User: The target is the Firmicutes-type C-terminal domain-containing TetR transcriptional regulator from Lactobacillaceae, possibly just one domain of it: MFRQDYIQATNQAHSYTISLLIQVTQQLLSHKSFYRQVYQVNSQNSINHYIYQFNLKLATQAVMSNYHQEHLTVEQTLAIKYHTYGTMALFQELLYDQLDIPLNDLCIFEYQRTPDFLKQALSKNF

The starting nanobody is: QVQLQESGGGLVMTGGSLRLSCAVSGRLFMISNVAWFRQAPGKEREFVSGMQWFGGKTYSADSVKDRFTISRDKTKNTVYLQMNSLKPEDTAVYYCAAALINLEDEVVGPDDYDYWGQGTQVTVSS

In silico complex, binder last:
Amino acid sequence: MFRQDYIQATNQAHSYTISLLIQVTQQLLSHKSFYRQVYQVNSQNSINHYIYQFNLKLATQAVMSNYHQEHLTVEQTLAIKYHTYGTMALFQELLYDQLDIPLNDLCIFEYQRTPDFLKQALSKNF
Amino acid sequence: QVQLQESGGGLVMTGGSLRLSCAVSGRLFMISNVAWFRQAPGKEREFVSGMQWFGGKTYSADSVKDRFTISRDKTKNTVYLQMNSLKPEDTAVYYCAAALINLEDEVVGPDDYDYWGQGTQVTVSS
């Protein structure tokens, strides 16, 4: 489900933008009941682990391609992990109606907090 | 988002060799795996040989692993299938396919591939 939702939401995208983040989040929320169900799976939370690994692989490939690197630096790795955990936690709160802000404002915040090196890599390769 | 174009098919004698090419274009950073599949008349599409886009690990079906080699030219974004010691049972339409972000190391199922070329015919005659 998550992989398909991501691909469908990004299919027409030309760049990493606030609009893209809104489209991705809206696509995921269109399957809200599915994500609520799979998030209820205890210990070894497979959906959180899958989403984390998916985002990490995507970000890593974009950075390596854009900067012609064979490996991420330690600082790049930490920045990507930090951003990924934060956005995943906020999405889970949004999913359970525990985050009382407009979707647009959340996506603006997440866009602004995207590390510059990652924002450049994702924007150039869309 | 990803386009694949096969070439290099044709008629070849038993025992001969043929090299197929697959030009890959589009949003390459999202690709995790590229593979060759084949489909003979009246049969299901079957996995032949695949590789990780980043990292370069290759893997092949047991029936062809001693005869077929997958490789990539990074400068042209072209994937090759070198087919040696060809047999009449290798006669099929050969398809190039790309999987977007997939967390499995070896992706062999056709349903796990998101983009497909149009195919190129290989005919092995006695």

How does it sit on the target?

Reply: All structures and binding outcomes here are computed predictions, with no assay behind them. Numbering runs sequentially along each chain, without an antibody scheme.

In the binder's CDR1, R27 hydrogen-bonds to the backbone of target T10 and A13, F29 lies against target L58, A62, N125 and F126, and M30 meets target Y6. In CDR2, binder F54 rests on target Q61. In CDR3, L100 touches target I7, I101 covers the target's own F54 along with K57 and L58, L103 meets target Y50, Q53 and K57, and D114 forms a salt bridge with target R3.

User: What does the binder substitution S32K do?

Reply: S32K is predicted to bind far worse. The serine only grazes target K57 and Q61, and with lysine the model cannot place the binder reliably. A long, positive side chain may be crowded there or repelled by K57.

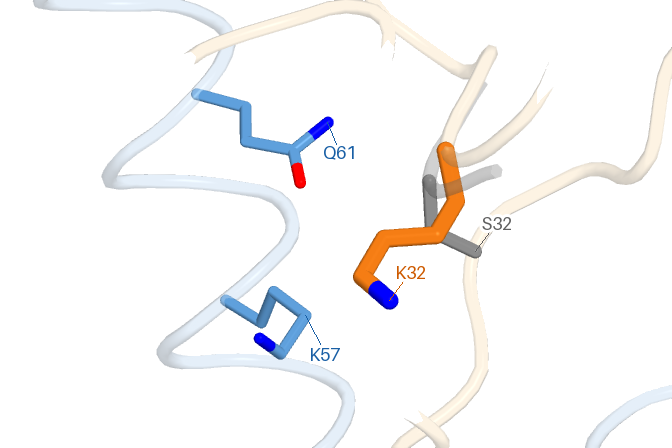
S32K near target K57 and Q61, with the old side chain gray, the new one orange and target residues blue. Throughout, dashed lines are the polar contacts of just the one model drawn; the discussion ignores those that don't recur across predictions.

User: What about F54I in CDR2?

Reply: F54I ranks lower than the start. The binder's ring lies against target Q61, and a branched isoleucine may be a poor replacement for that flat surface, though the mutant's placement is too uncertain to tell.

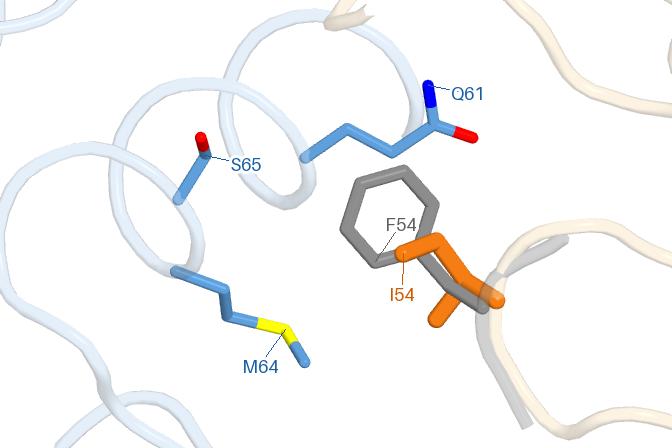
F54I beside target Q61, M64 and S65.

User: And A99V in CDR3?

Reply: Predicted affinity rises with A99V, and this mutant becomes the working design. Either residue only brushes target R3, but binder S32 gains a hydrogen bond to target K57. Valine's extra bulk may act indirectly, by adjusting how the loops sit.

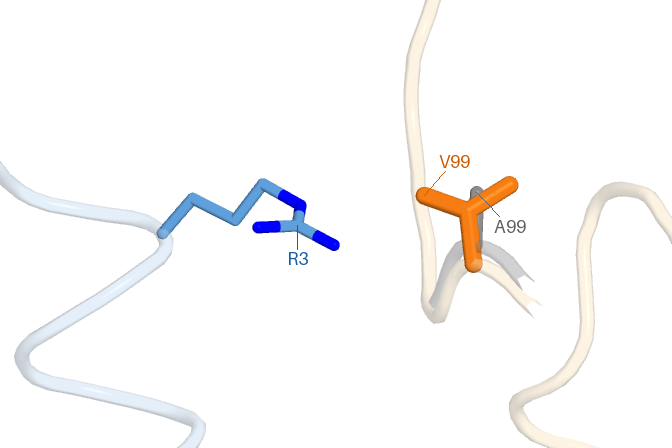
A99V beside target R3.

User: How does F54L fare on that background?

Reply: F54L is expected to reduce affinity. Binder F54 now reaches target Q61 and M64, whereas leucine keeps only Q61, and the bond from binder S32 to target K57 disappears. Being hydrophobic seems insufficient without the ring's reach.

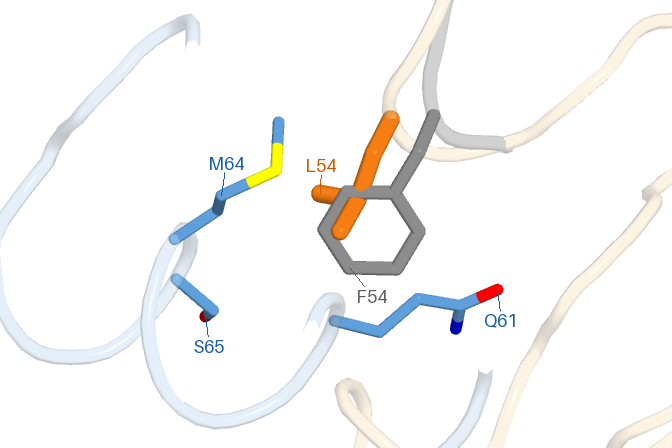
F54L with target Q61, M64 and S65.

User: What happens with N102Y?

Reply: N102Y is predicted to bind better and joins the working design. This CDR3 position keeps its backbone hydrogen bond to target K57, while the tyrosine adds contact with target R3, and binder M30 now reaches target L58. Aromatic rings pair well with arginine, which plausibly contributes.

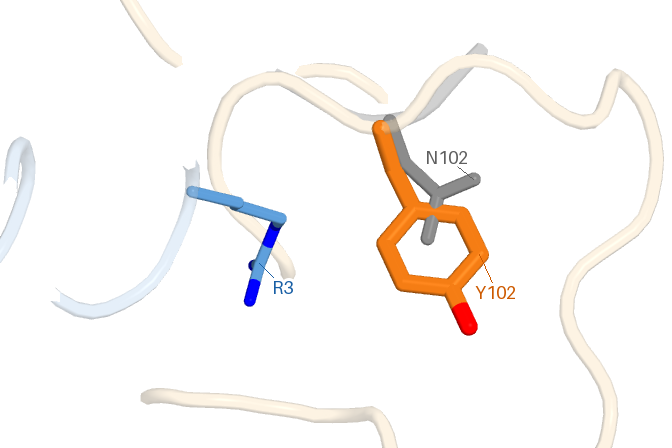
N102Y next to target R3.

User: And G56D+G109D?

Reply: G56D+G109D ranks higher, so both substitutions are carried forward. Neither position, in CDR2 and CDR3 respectively, has a steady contact with the target before or after. The contacts do not explain the gain, and neither aspartate can be credited alone.

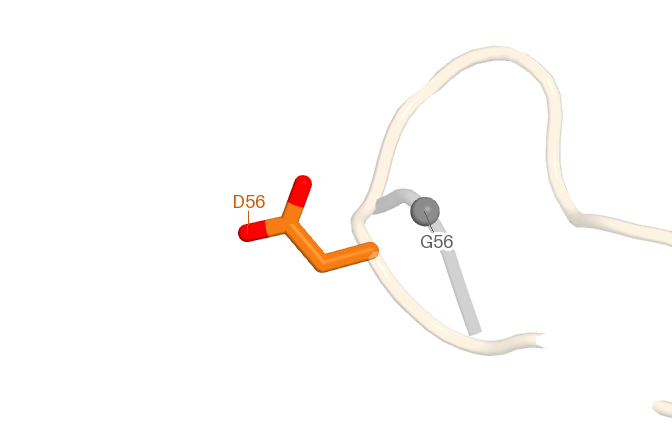
G56D, with no target residue near enough to draw.

User: What does V99A+D114K do?

Reply: Predicted affinity falls sharply with V99A+D114K, and no dependable bound arrangement emerges. The pair undoes the earlier valine gain and puts a positive charge where binder D114 pairs with target R3. Repulsion is a reasonable suspect, but the effects of the two substitutions cannot be separated.

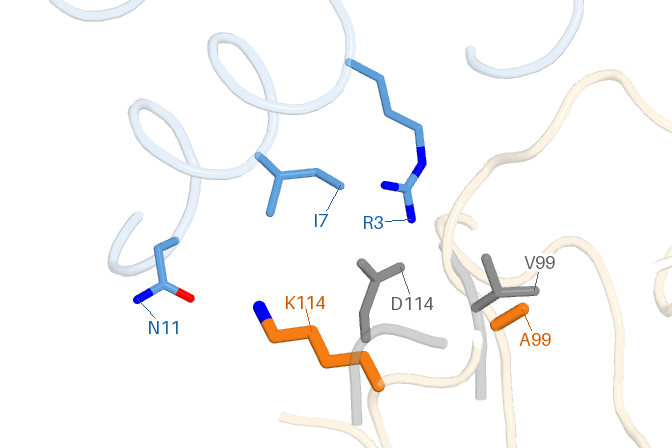
V99A+D114K with target R3, I7 and N11.

User: How about F29G in CDR1?

Reply: F29G is much less likely to bind, by the model. The phenylalanine nestles among target L58, A62, L122, N125 and F126, with its backbone bonded to Q61. Glycine has only a backbone hydrogen bond to N125. Binder R27 also loses target A13, and binder I101 loses target K57, suggesting that the ring both fills a hydrophobic patch and steadies its surroundings.

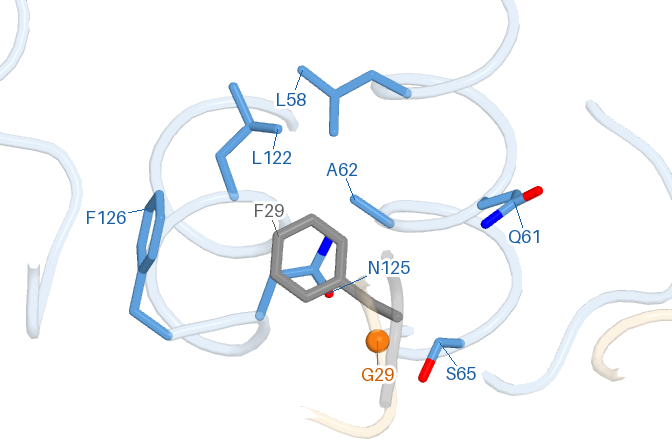
F29G among target L58, Q61, A62, S65, L122, N125 and F126.

User: What about F54T+I101V?

Reply: F54T+I101V ranks far below the working design. Binder F54 spans target Q61, M64 and S65, while threonine hardly reaches Q61. Valine at 101 keeps target F54, L58 and the backbone bond to R3 but loses K57, as does binder S32. Both smaller side chains give up contact, so either could contribute.

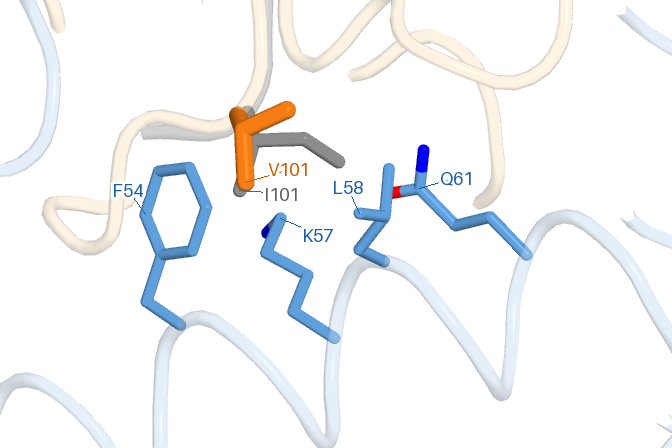
I101V with target F54, K57, L58 and Q61.

User: And I101H?

Reply: I101H is predicted to bind much worse, with no trustworthy placement on the target. Isoleucine sits against target F54, L58 and K57, whose long side chain is mostly hydrocarbon. A polar, flat histidine probably suits that surface poorly.

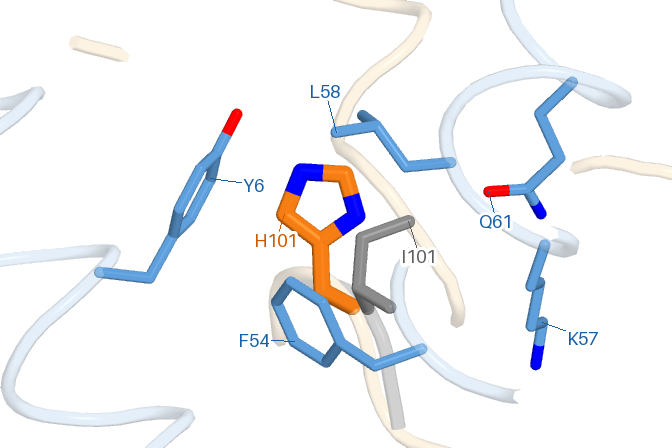
I101H amid target Y6, F54, K57, L58 and Q61.

User: What does L100D do next door?

Reply: L100D lowers predicted affinity. Aspartate keeps leucine's backbone bond to target R3 and its contact with I7. Binder Q1 gains a hydrogen bond to the backbone of target N11, while binder R27 loses its bond to A13. Placing a charge against nonpolar I7 may be costly, even with R3 nearby.

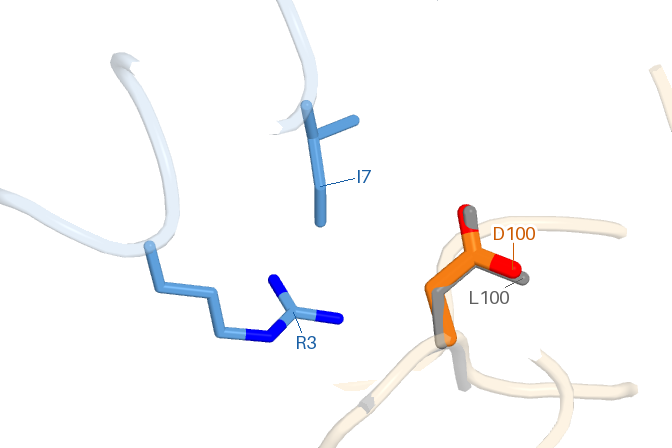
L100D beside target R3 and I7.

User: How does F54S fare?

Reply: A large drop in affinity is expected for F54S. Serine just skims target Q61, where the ring covers Q61, M64 and S65, and binder F29 loses target L122. Together with the isoleucine and leucine mutants, this suggests that a broad side chain matters on this stretch of helix.

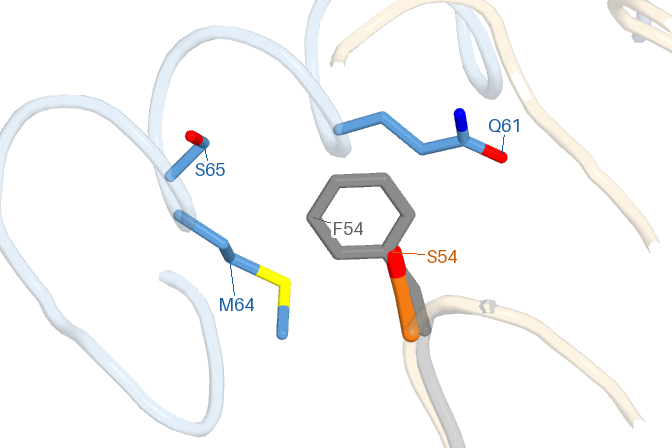
F54S near target Q61, M64 and S65.

User: And I31V in CDR1?

Reply: I31V leaves predicted affinity about the same, and the working design keeps isoleucine. Both residues bond to target Q61 through their backbone, which may explain the tolerance. Binder S32 loses its bond to target K57 here too, so that bond alone seems not to be decisive.

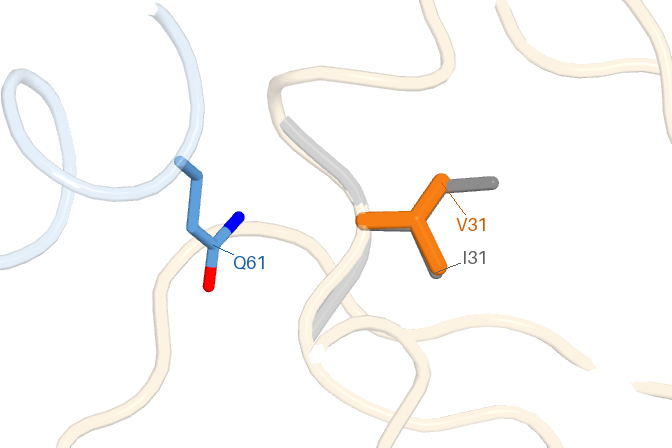
I31V beside target Q61.

User: What happens with L100W?

Reply: L100W ranks far lower. Tryptophan retains the contacts with target R3 and I7 and adds Y6, and binder Q1 bonds to the backbone of target N11. However, binder M30 loses Y6 and binder F29 loses target L122. The bulky ring may gain its contact by displacing CDR1.

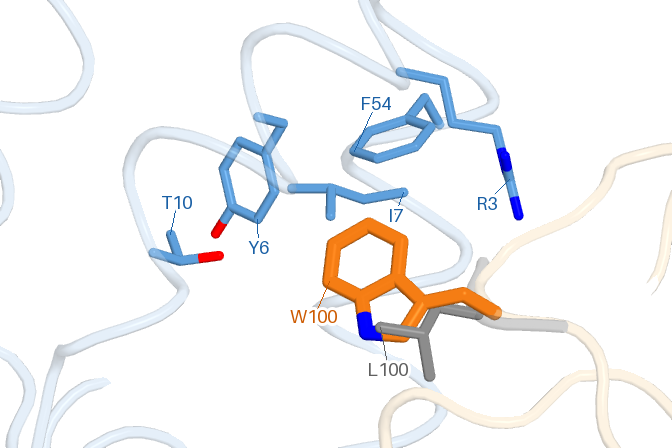
L100W with target R3, Y6, I7, T10 and F54.

User: What about S32D+V99A?

Reply: By the model, S32D+V99A is far less likely to bind, and its position on the target is unresolved. Binder S32 bonds to target K57 in the working design, while V99 lightly touches target R3. Aspartate could in principle pair with lysine but may fit poorly here, and the loss of valine confounds that reading.

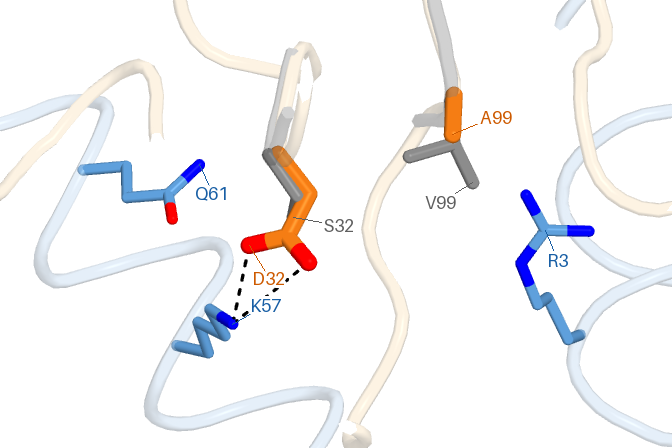
S32D+V99A near target R3, K57 and Q61.

User: And R27E+S32A?

Reply: R27E+S32A is predicted to bind worse. Arginine bonds to the backbone of target T10 and A13 and leans on F126, whereas glutamate, which cannot donate those bonds, only grazes N11, A13 and F126. Alanine gives up the bond to target K57, and binder F29 loses target L122. Losing arginine may matter more, but no mutant isolates it.

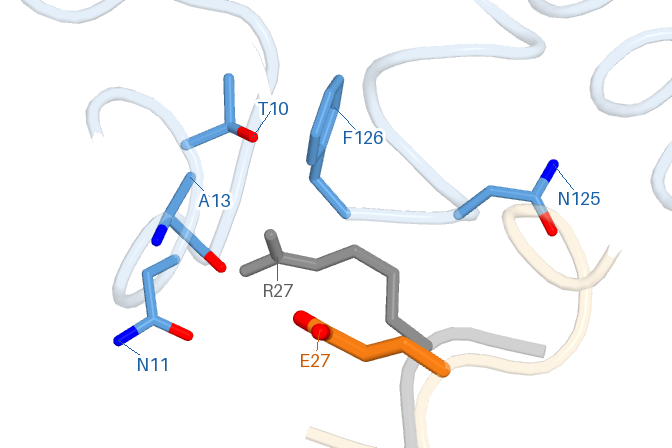
R27E with target T10, N11, A13, N125 and F126.

User: Which design ranks highest overall?

Reply: The one carrying G56D+A99V+N102Y+G109D, which is predicted to bind far better than the start, with moderate confidence in its modelled interface: QVQLQESGGGLVMTGGSLRLSCAVSGRLFMISNVAWFRQAPGKEREFVSGMQWFGDKTYSADSVKDRFTISRDKTKNTVYLQMNSLKPEDTAVYYCAAVLIYLEDEVVDPDDYDYWGQGTQVTVSS

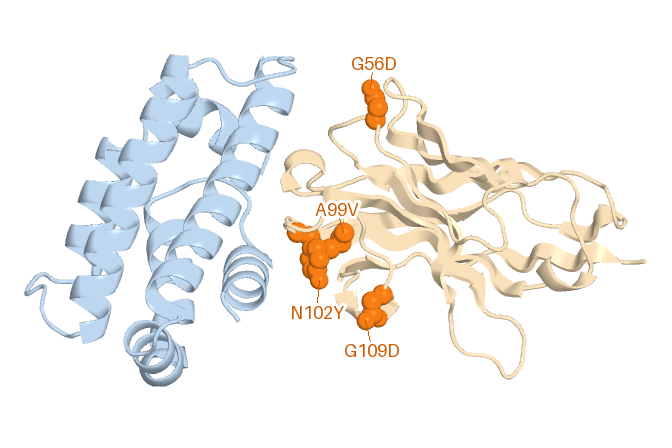
The whole final complex, with the target pale blue, the binder pale orange and side chains that differ from the start as orange spheres.

User: What does this target want from a binder?

Reply: The predictions favor aromatic and nonpolar side chains against its helices: binder F29 in the patch around target L58 and F126, binder F54 across target Q61, M64 and S65, and binder I101 against target F54, K57 and L58. Around target R3, they favor valine at binder position 99, a medium-sized leucine at 100 and tyrosine at 102.

Keeping the binder's acidic D114 and hydrogen-bonding R27 also looks favorable, though that evidence comes from paired substitutions. Aspartates at binder positions 56 and 109 rank higher as a pair for unexplained reasons, and position 31 tolerates valine.

On the binder, the predictions disfavor removing the ring at 29 or 54, putting histidine at 101, adding negative charge or great bulk at 100, and probably replacing the small S32 with a charged residue.